Design review of a nanobody against a TfoX N-terminal domain-containing protein

The target was a TfoX N-terminal domain-containing protein from Actinomycetota: MMPKVSEEAIAEYDAVAAGLESAGVVRGSMFGMPCLKTGKKVLAGMFGDAMTFKLPPEPREKALALPGVEAFDPGMGRPMKEWVVIPLTQSAVWPDYAAEALEYVAG

The starting nanobody, numbered sequentially rather than by an antibody scheme, was: QLQLVESGGGLVQAGGSLRLSCTASGSVIENGWFRQGPGKEREFVASIFVSTGDTYYVDSVKGRFTISRDNAKNTLYLQMNSLKSEDTAVYYCAARDEEDLFIEEHWGKGTRVTVSS

In silico complex, binder last:
């Protein structure tokens, strides 16, 4: 289990997952971290009270311009390529970025 | 074809200690332990990132279990102290060797830990 997650963050994450069910996105786990998968590929996950998303360059640049959004480093000492972390304070944008991530990973 | 070989399981009385080991055949980014108790789903126990040494634990083992690595030997350890009957499980070594697109963890065959009262 990665960092402990609040009930609020779980609820917002659950709403994102539910919104992608009809597109065939399923829940999974990556070393104890909840994640969203299409086929075998991970498009997004829950890290602490935040969500992470794999994004192409343009949506990634837009996400990074938002307050509190950063390149995602789960503990490697350097950011993962193409991944951002979007804090709970910005959870209103999570569904849109989840859709972007799905299009990118599936496409 | 990353291979993971666990050892160190056994029978121990409640309150006792045990140390598990796991040697990996190749490069590892994140290494950890999962466990599966009788009639239960496999659950995360602890993990460590090779490059930073950052560690994560499930709440039920915090303060009792310590995860560590000998990076030179590519060997993962789990020091288990103050063991309880609820810790009885098959313990699996797991590893990730890819940074991006988490497709699948690699798993060992498991080592059994039995905690008797």
């Amino acid at each position: 289990m990665m960092p402990k997650v609040s009930e609020e963050a779980i609820a917002e994450y659950d709403a994102v997952a539910a919104g992608l069910e009809s597109a065939g996105v399923v829940r999974g786990s990556m070393f104890g971290m909840p994640c969203l998968k299409t086929g075998k590929k991970v498009l997004a996950g829950m890290f602490g009270d935040a969500m992470t998303f794999k994004l192409p360059p343009e949506p990634r640049e837009k996400a990074l311009a938002l307050p509190g959004v950063e390149a995602f480093d789960p503990g490697m000492g350097r950011p993962m390529k193409e991944w951002v972390v979007i804090p709970l304070t910005q959870s209103a944008v999570w569904p849109d970025y989840a859709a972007e991530a799905l299009e990118y990973v599936a496409g | 074809q990353l291979q993971l070989v666990e050892s160190g399981g056994g029978l121990v009385q409640a309150g006792g200690s045990l140390r598990l080991s796991c040697t990996a055949s190749g490069s590892v980014i994140e290494n950890g332990w999962f466990r599966q108790g009788p009639g239960k789903e496999r659950e995360f126990v602890a993990s460590i990132f090779v490059s930073t040494g950052d560690t994560y634990y499930v709440d039920s083992v915090k303060g009792r279990f310590t995860i560590s690595r000998d990076n030179a030997k590519n060997t993962l350890y789990l020091q288990m102290n103050s063991l309880k009957s609820e810790d009885t499980a098959v313990y699996y070594c797991a590893a990730r060797d890819e940074e991006d697109l988490f497709i699948e963890e690699h798993w060992g065959k498991g080592t059994r830990v039995t905690v008797s009262s």

All structures and effects came from comparing computer-predicted interfaces, and none was measured.

The first step changed the binder's isoleucine 29 to valine, phenylalanine 102 to isoleucine and isoleucine 103 to tyrosine. The predicted effect on binding was strongly detrimental. Ile29 had rested on target Met76 and Ile103 on target Lys40, while Phe102 only grazed the target. The variant could not be placed reliably, so there were no new contacts to explain the loss. The starting design remained the reference, the best design so far.

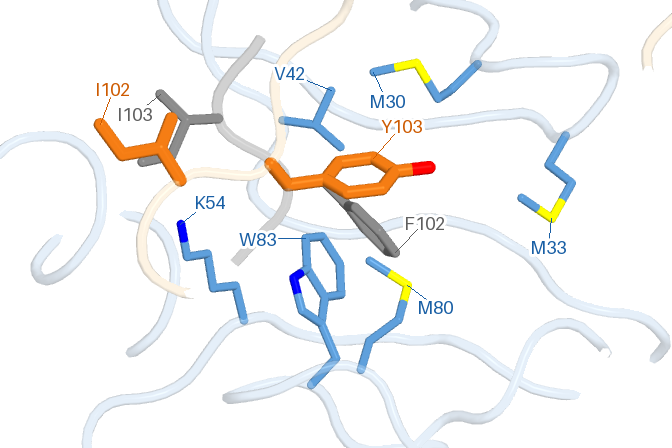
Isoleucine 103 to tyrosine and phenylalanine 102 to isoleucine near target Met30, Val42 and Trp83, with old side chains gray, new ones orange and target residues blue. These views use one predicted model apiece and draw its polar contacts as dashes; the text counts only contacts that most of the models share.

The next step combined glutamate 30 to phenylalanine, serine 47 to leucine, phenylalanine 49 to valine and aspartate 100 to phenylalanine. These mutations were predicted to make the binder far less sticky toward the target. In the reference, binder Glu30 and Ser47 lay against target Phe31, and Phe49 covered the target loop of Pro74, Gly75 and Met76. Binder Asp100 formed a salt bridge with target Lys54 and a hydrogen bond to target Trp83. No dependable complex emerged, and no one mutation could be blamed.

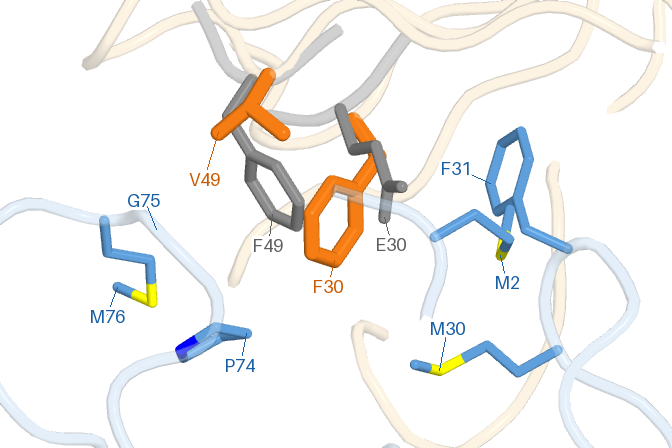
Phenylalanine 49 to valine and glutamate 30 to phenylalanine, with target Phe31, Pro74, Gly75 and Met76.

A variant with threonine 52 to serine and tyrosine 56 to phenylalanine was expected to bind much less avidly than the reference. Binder Thr52 had packed against target Gly75 and Met76 and hydrogen-bonded to the Gly75 backbone, while Tyr56 bonded to the backbone of target Pro74. Only a methyl and a hydroxyl were removed, yet the binder's position became uncertain, suggesting that its hold on this loop depended on fine detail.

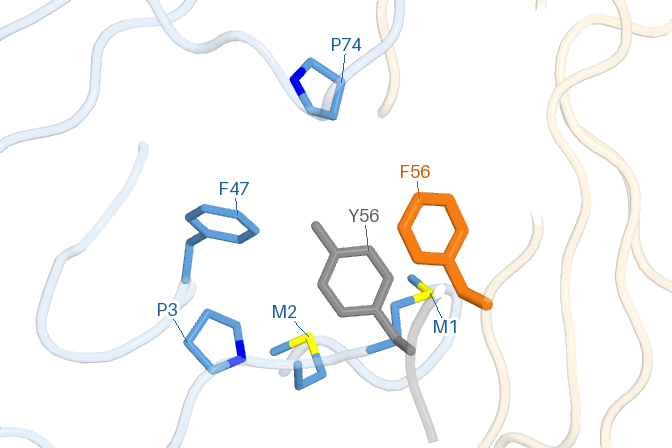
Tyrosine 56 to phenylalanine, with target Met2, Pro3, Phe47 and Pro74.

After phenylalanine 49 to tryptophan, aspartate 54 to threonine and tyrosine 56 to asparagine, predicted binding deteriorated. Binder Trp49 still covered the same loop, and Thr54, like the aspartate, only brushed target Gly75. Asn56 met target Met1 but lacked the bond to target Pro74, perhaps because it was too short to reach. The binder shifted, and its Thr52 stopped packing against target Gly75.

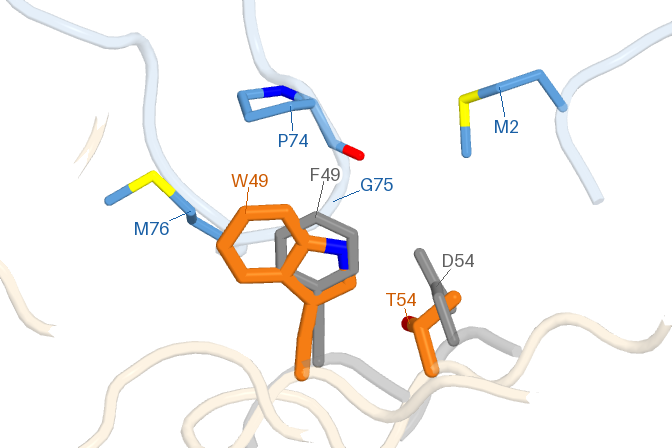
Phenylalanine 49 to tryptophan and aspartate 54 to threonine, with target Pro74, Gly75 and Met76.

Changing serine 51 to isoleucine, alanine 94 to glycine and glutamate 105 to arginine seemed to hurt predicted binding badly. Binder Ser51 had hydrogen-bonded to the backbone of target Met76. Ala94 and Glu105 had both lain against target Phe31, with the glutamate also bonding to its backbone. Disturbing the seat for that ring may have been costly, but the variant gave no trustworthy pose in which to check.

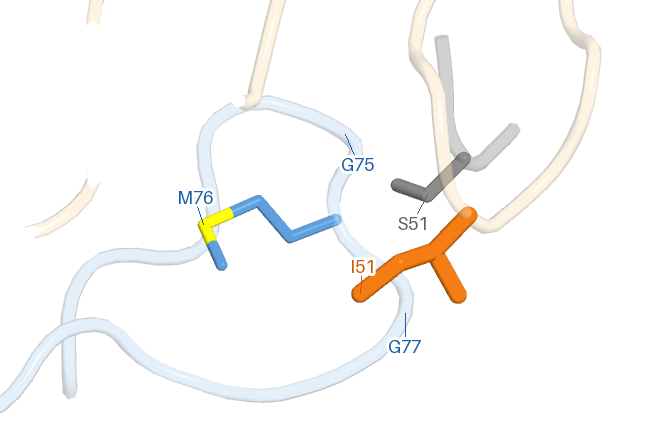
Serine 51 to isoleucine, with target Gly75, Met76 and Gly77.

The following step introduced serine 51 to alanine, aspartate 54 to valine and leucine 101 to glutamine. The computed effect on binding was favorable, and this design became the reference. Binder Ala51 gave up the hydrogen bond to target Met76, which was evidently dispensable here, and Gln101 made no lasting contact. Val54 settled against target Gly75, where a nonpolar group may have suited the exposed backbone better than a carboxylate. Binder Phe102 also reached target Trp83, and Glu105 reached target Met30. The share owed to each mutation was unresolved.

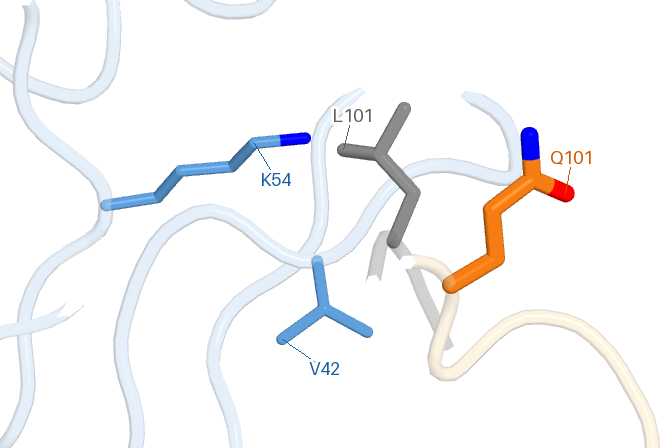
Leucine 101 to glutamine, with target Val42 and Lys54.

On that background, glutamine 101 to phenylalanine was predicted to render the binder stickier, and it was kept. Where the glutamine had found no steady partner, the ring lay among target Met1, Met30, Met33, Val42, Phe72, Met80 and Trp83. Flexible methionines and aromatic rings accommodate a phenyl group well, so covering this hydrophobic patch was the likely source of the gain.

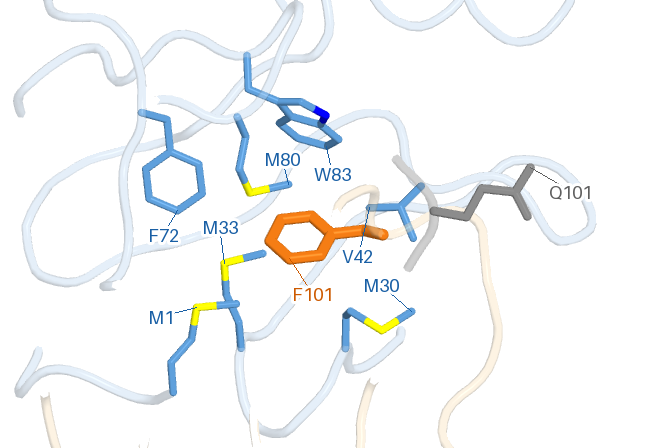
Glutamine 101 to phenylalanine, with target Met30, Met33, Phe72, Met80 and Trp83.

The arginine 96 to alanine variant was expected to bind less avidly than the new reference. Binder Ala96 still touched target Phe31, as the arginine had. Nearby, however, Phe101 lost target Met30 and Met33, although Phe102 picked up target Met80. The long arginine side chain may have covered Phe31 more fully or helped position the binder loop that carried those rings.

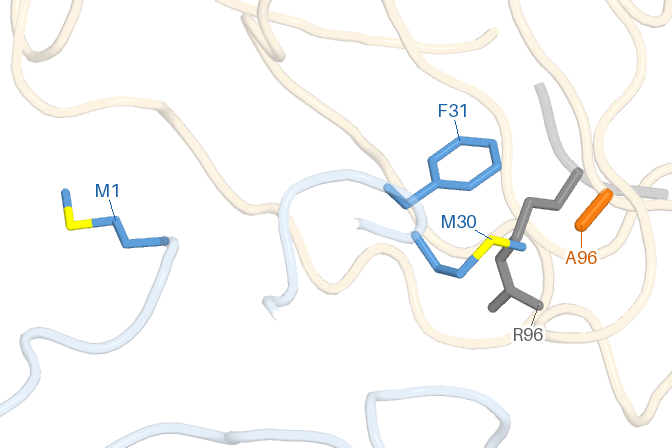
Arginine 96 to alanine, with target Met1, Met30 and Phe31.

With isoleucine 29 to alanine and valine 50 to threonine, modelled binding improved, and both mutations entered the reference. The smaller binder Ala29 still met target Met76, and position 50 had no steady contact before or after, so direct contacts did not explain the gain. An indirect effect was plausible: binder Glu98 took over from Glu99 both the packing on target Met76 and the salt bridge with target Arg78, while Phe101 reached target Pro74.

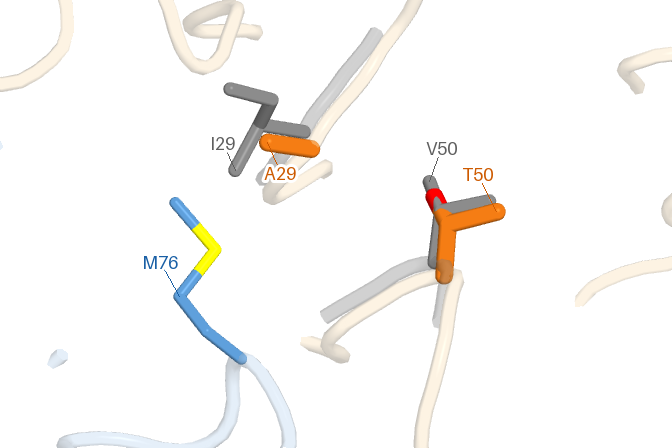
Isoleucine 29 to alanine and valine 50 to threonine, with target Met76.

The combination of alanine 95 to glutamine, glutamate 98 to glycine and phenylalanine 101 to valine appeared to do great harm to predicted binding. It removed the binder carboxylate paired with target Arg78 and the ring lying on target Pro74, Met76 and Met80, and added bulk close to target Phe31. Any of these could have mattered, as no reliable bound arrangement was found.

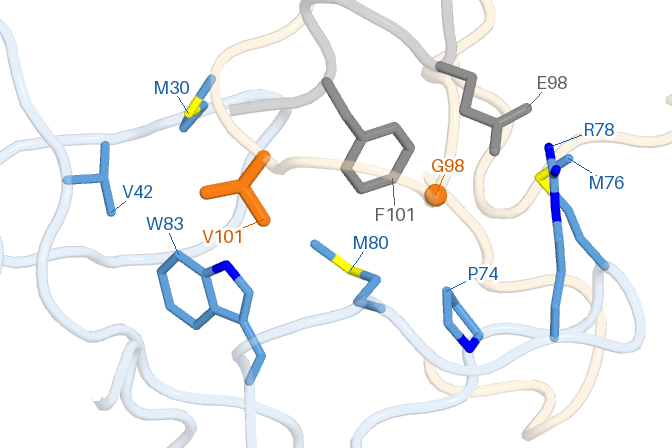
Phenylalanine 101 to valine and glutamate 98 to glycine, with target Pro74, Met76, Arg78 and Met80.

Phenylalanine 49 to threonine was then tried alone. Its predicted effect on binding was severely detrimental. The binder's ring had spanned target Pro74, Gly75 and Met76, and without it the complex could not be modelled with confidence. Glycine leaves its backbone open to a flat aromatic face, which a small, polar, branched side chain probably could not replace.

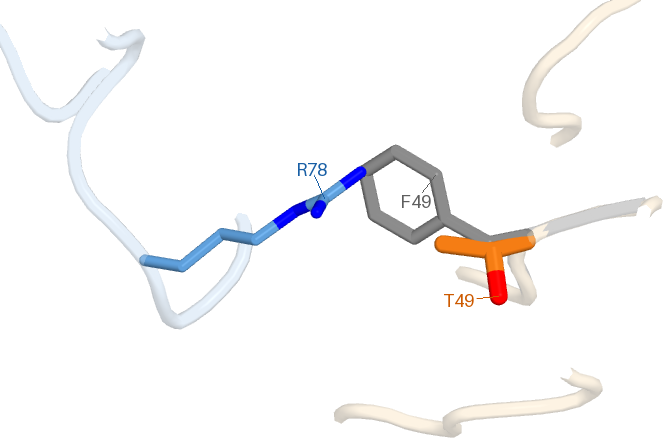
Phenylalanine 49 to threonine, with target Arg78.

Another step made glutamate 30 to phenylalanine, serine 47 to valine, arginine 96 to isoleucine and glutamate 105 to isoleucine. In the prediction, this left the binder much less sticky. Every new side chain touched target Phe31, but Ile105 lacked the glutamate's hydrogen bond to that residue's backbone and its contact with target Met30. Binder Ala29 also left target Met76. Surrounding the ring with hydrocarbon was apparently no substitute for long side chains that offered both a packing surface and a polar tip.

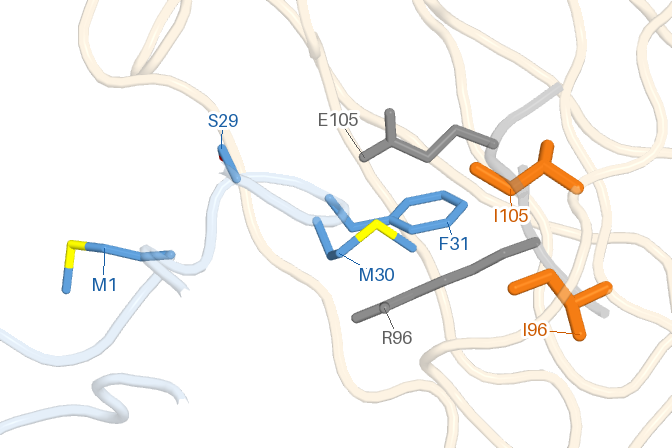
Glutamate 105 to isoleucine and arginine 96 to isoleucine, with target Ser29, Met30 and Phe31.

The phenylalanine 49 to leucine variant was predicted to bind less avidly than the reference. Binder Leu49 retained target Gly75 but lost Pro74 and Met76, and renewed packing by binder Ser47 and Thr52 did not compensate. The penalty was milder than with threonine, suggesting that hydrophobicity supplied part of what this site needed and the breadth of the ring supplied more.

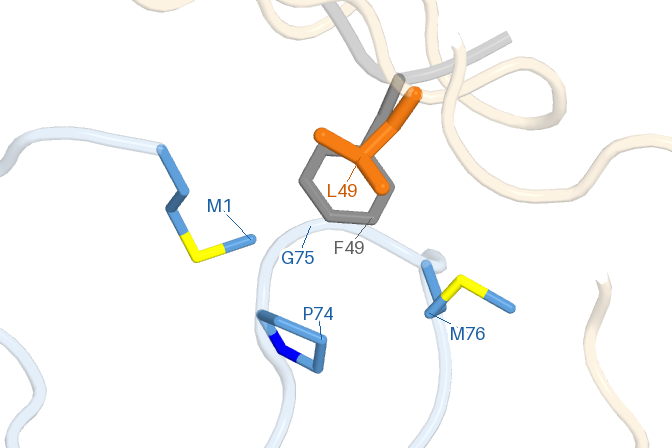
Phenylalanine 49 to leucine, with target Met1, Pro74, Gly75 and Met76.

Following tyrosine 56 to tryptophan and phenylalanine 101 to methionine, computed binding declined. Binder Trp56 kept the contacts with target Met1, Pro3 and Phe47 and added Met2, but made no hydrogen bond to target Pro74. Met101 stayed on target Met76 and Met80 while also losing Pro74. Either mutation could have loosened the hold on that proline, although every replacement for Tyr56 had lacked its hydroxyl and belonged to a poorer design.

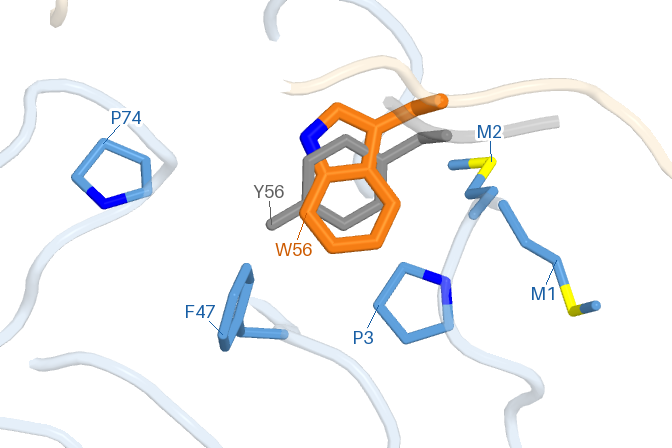
Tyrosine 56 to tryptophan, with target Met1, Pro3, Phe47 and Pro74.

Together, glutamate 30 to isoleucine, arginine 96 to glutamine, glutamate 98 to proline and phenylalanine 102 to tryptophan seemed to hurt modelled binding greatly. Binder Trp102 reached a hydrophobic surface that included target Cys35, Val42, Phe72 and Trp83, while Ile30 and Gln96 stayed on target Phe31. Pro98 could not pair with target Arg78, which returned to binder Glu99. The binder moved and its Phe49 lost target Gly75, so the tryptophan's broad contact came with what may have been a poorer overall fit.

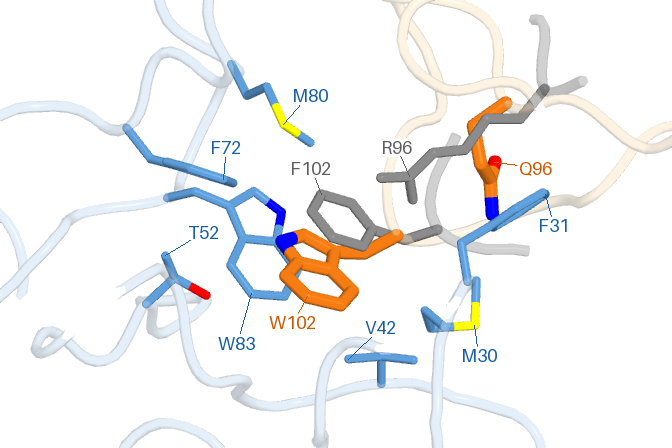
Phenylalanine 102 to tryptophan and arginine 96 to glutamine, with target Phe31, Val42, Phe72 and Trp83.

Next came alanine 95 to tyrosine, arginine 96 to phenylalanine and glutamate 98 to tryptophan. Their computed effect on binding was highly unfavorable. Binder Ala95 and Arg96 had sat beside target Phe31, and Glu98 had paired with target Arg78. The large rings may have crowded this region as well as removing its charges, but the predicted placement was too uncertain to tell.

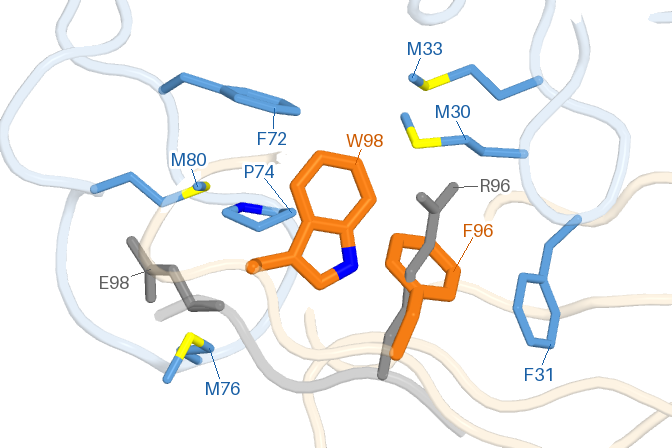
Glutamate 98 to tryptophan and arginine 96 to phenylalanine, with target Phe31, Met33, Met76 and Met80.

Valine 28 to threonine, glutamate 30 to valine, arginine 96 to alanine and glutamate 105 to methionine were jointly predicted to make the binder less sticky. Binder Thr28 had no steady contact, and Val30 and Ala96 remained on target Phe31. Met105 preserved the packing on target Met30 and Phe31 but not the backbone hydrogen bond. Since Ala96 had already been unfavorable alone, the loss could not be assigned to that bond.

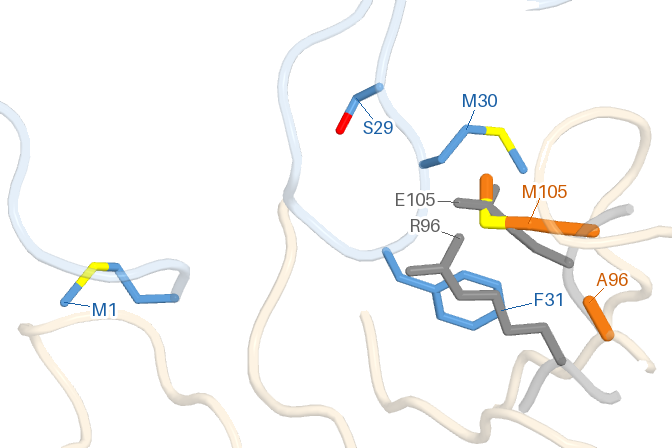
Glutamate 105 to methionine and arginine 96 to alanine, with target Ser29, Met30 and Phe31.

A variant carrying valine 28 to threonine, aspartate 97 to arginine, phenylalanine 102 to tryptophan and isoleucine 103 to glutamate was expected to bind more avidly than the reference, and replaced it. Binder Trp102 kept target Phe72, Met80 and Trp83 and extended to Met33. Thr28 and Arg97 made no lasting contact, and Glu103 only skimmed target Met30. Elsewhere, binder Arg96 gained target Met30 and Phe101 lost target Pro74. Fuller coverage of the hydrophobic patch was a plausible explanation, but the tryptophan was never tested alone and had fared very differently alongside mutations at binder positions 30, 96 and 98.

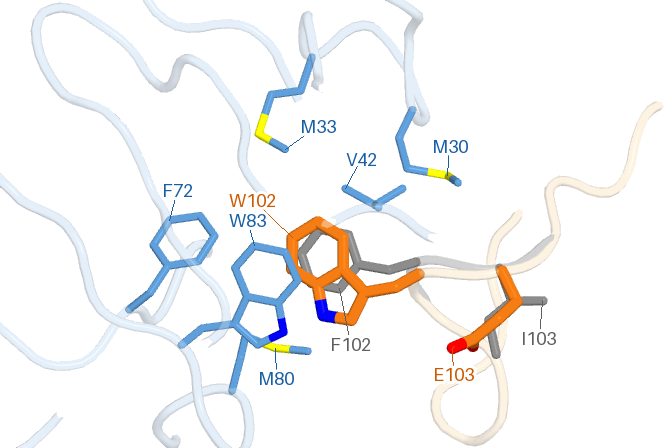
Phenylalanine 102 to tryptophan and isoleucine 103 to glutamate, with target Met33, Phe72, Met80 and Trp83.

This design was the best overall, with a confidently modelled interface and far better predicted binding than the start. Its new residues were Thr28, Ala29, Thr50, Ala51, Val54, Arg97, Phe101, Trp102 and Glu103, giving the sequence: QLQLVESGGGLVQAGGSLRLSCTASGSTAENGWFRQGPGKEREFVASIFTATGVTYYVDSVKGRFTISRDNAKNTLYLQMNSLKSEDTAVYYCAARREEDFWEEEHWGKGTRVTVSS

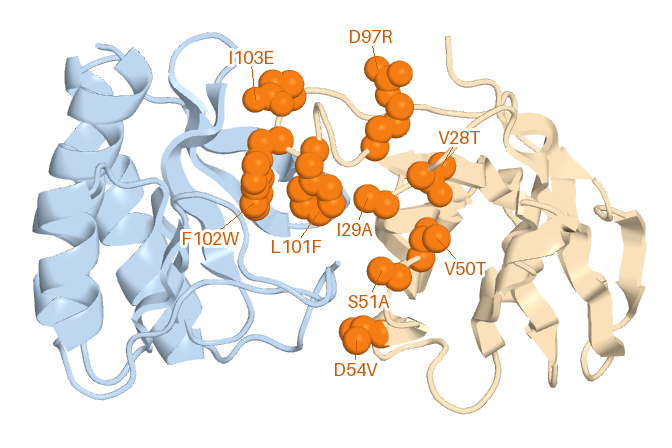
The whole final complex, with the target pale blue, the binder pale orange and side chains that differ from the start as orange spheres.

The predictions favored a close fit along the target loop from Pro74 to Met76. Binder position 49 did best with phenylalanine, as single mutations showed. Thr52 and Tyr56 supplied hydroxyls suited to the loop's backbone, Ala29 and Val54 added compact nonpolar contacts, and Glu98 paired with neighboring target Arg78. For the target patch of Met33, Phe72, Met80 and Trp83, the predictions favored aromatic residues at binder positions 101 and 102, with the more direct evidence for Phe101.

Around target Phe31, they favored keeping binder Glu30, Arg96 and the hydrogen-bonding Glu105, alongside Phe34 and Ala94, although only Arg96 was tested by itself. The changes to avoid on this evidence were shrinking binder Phe49 or Arg96 and, less certainly because they came in groups, removing the Tyr56 hydroxyl, giving up Glu98, or exchanging the charged residues around target Phe31 for hydrophobic ones.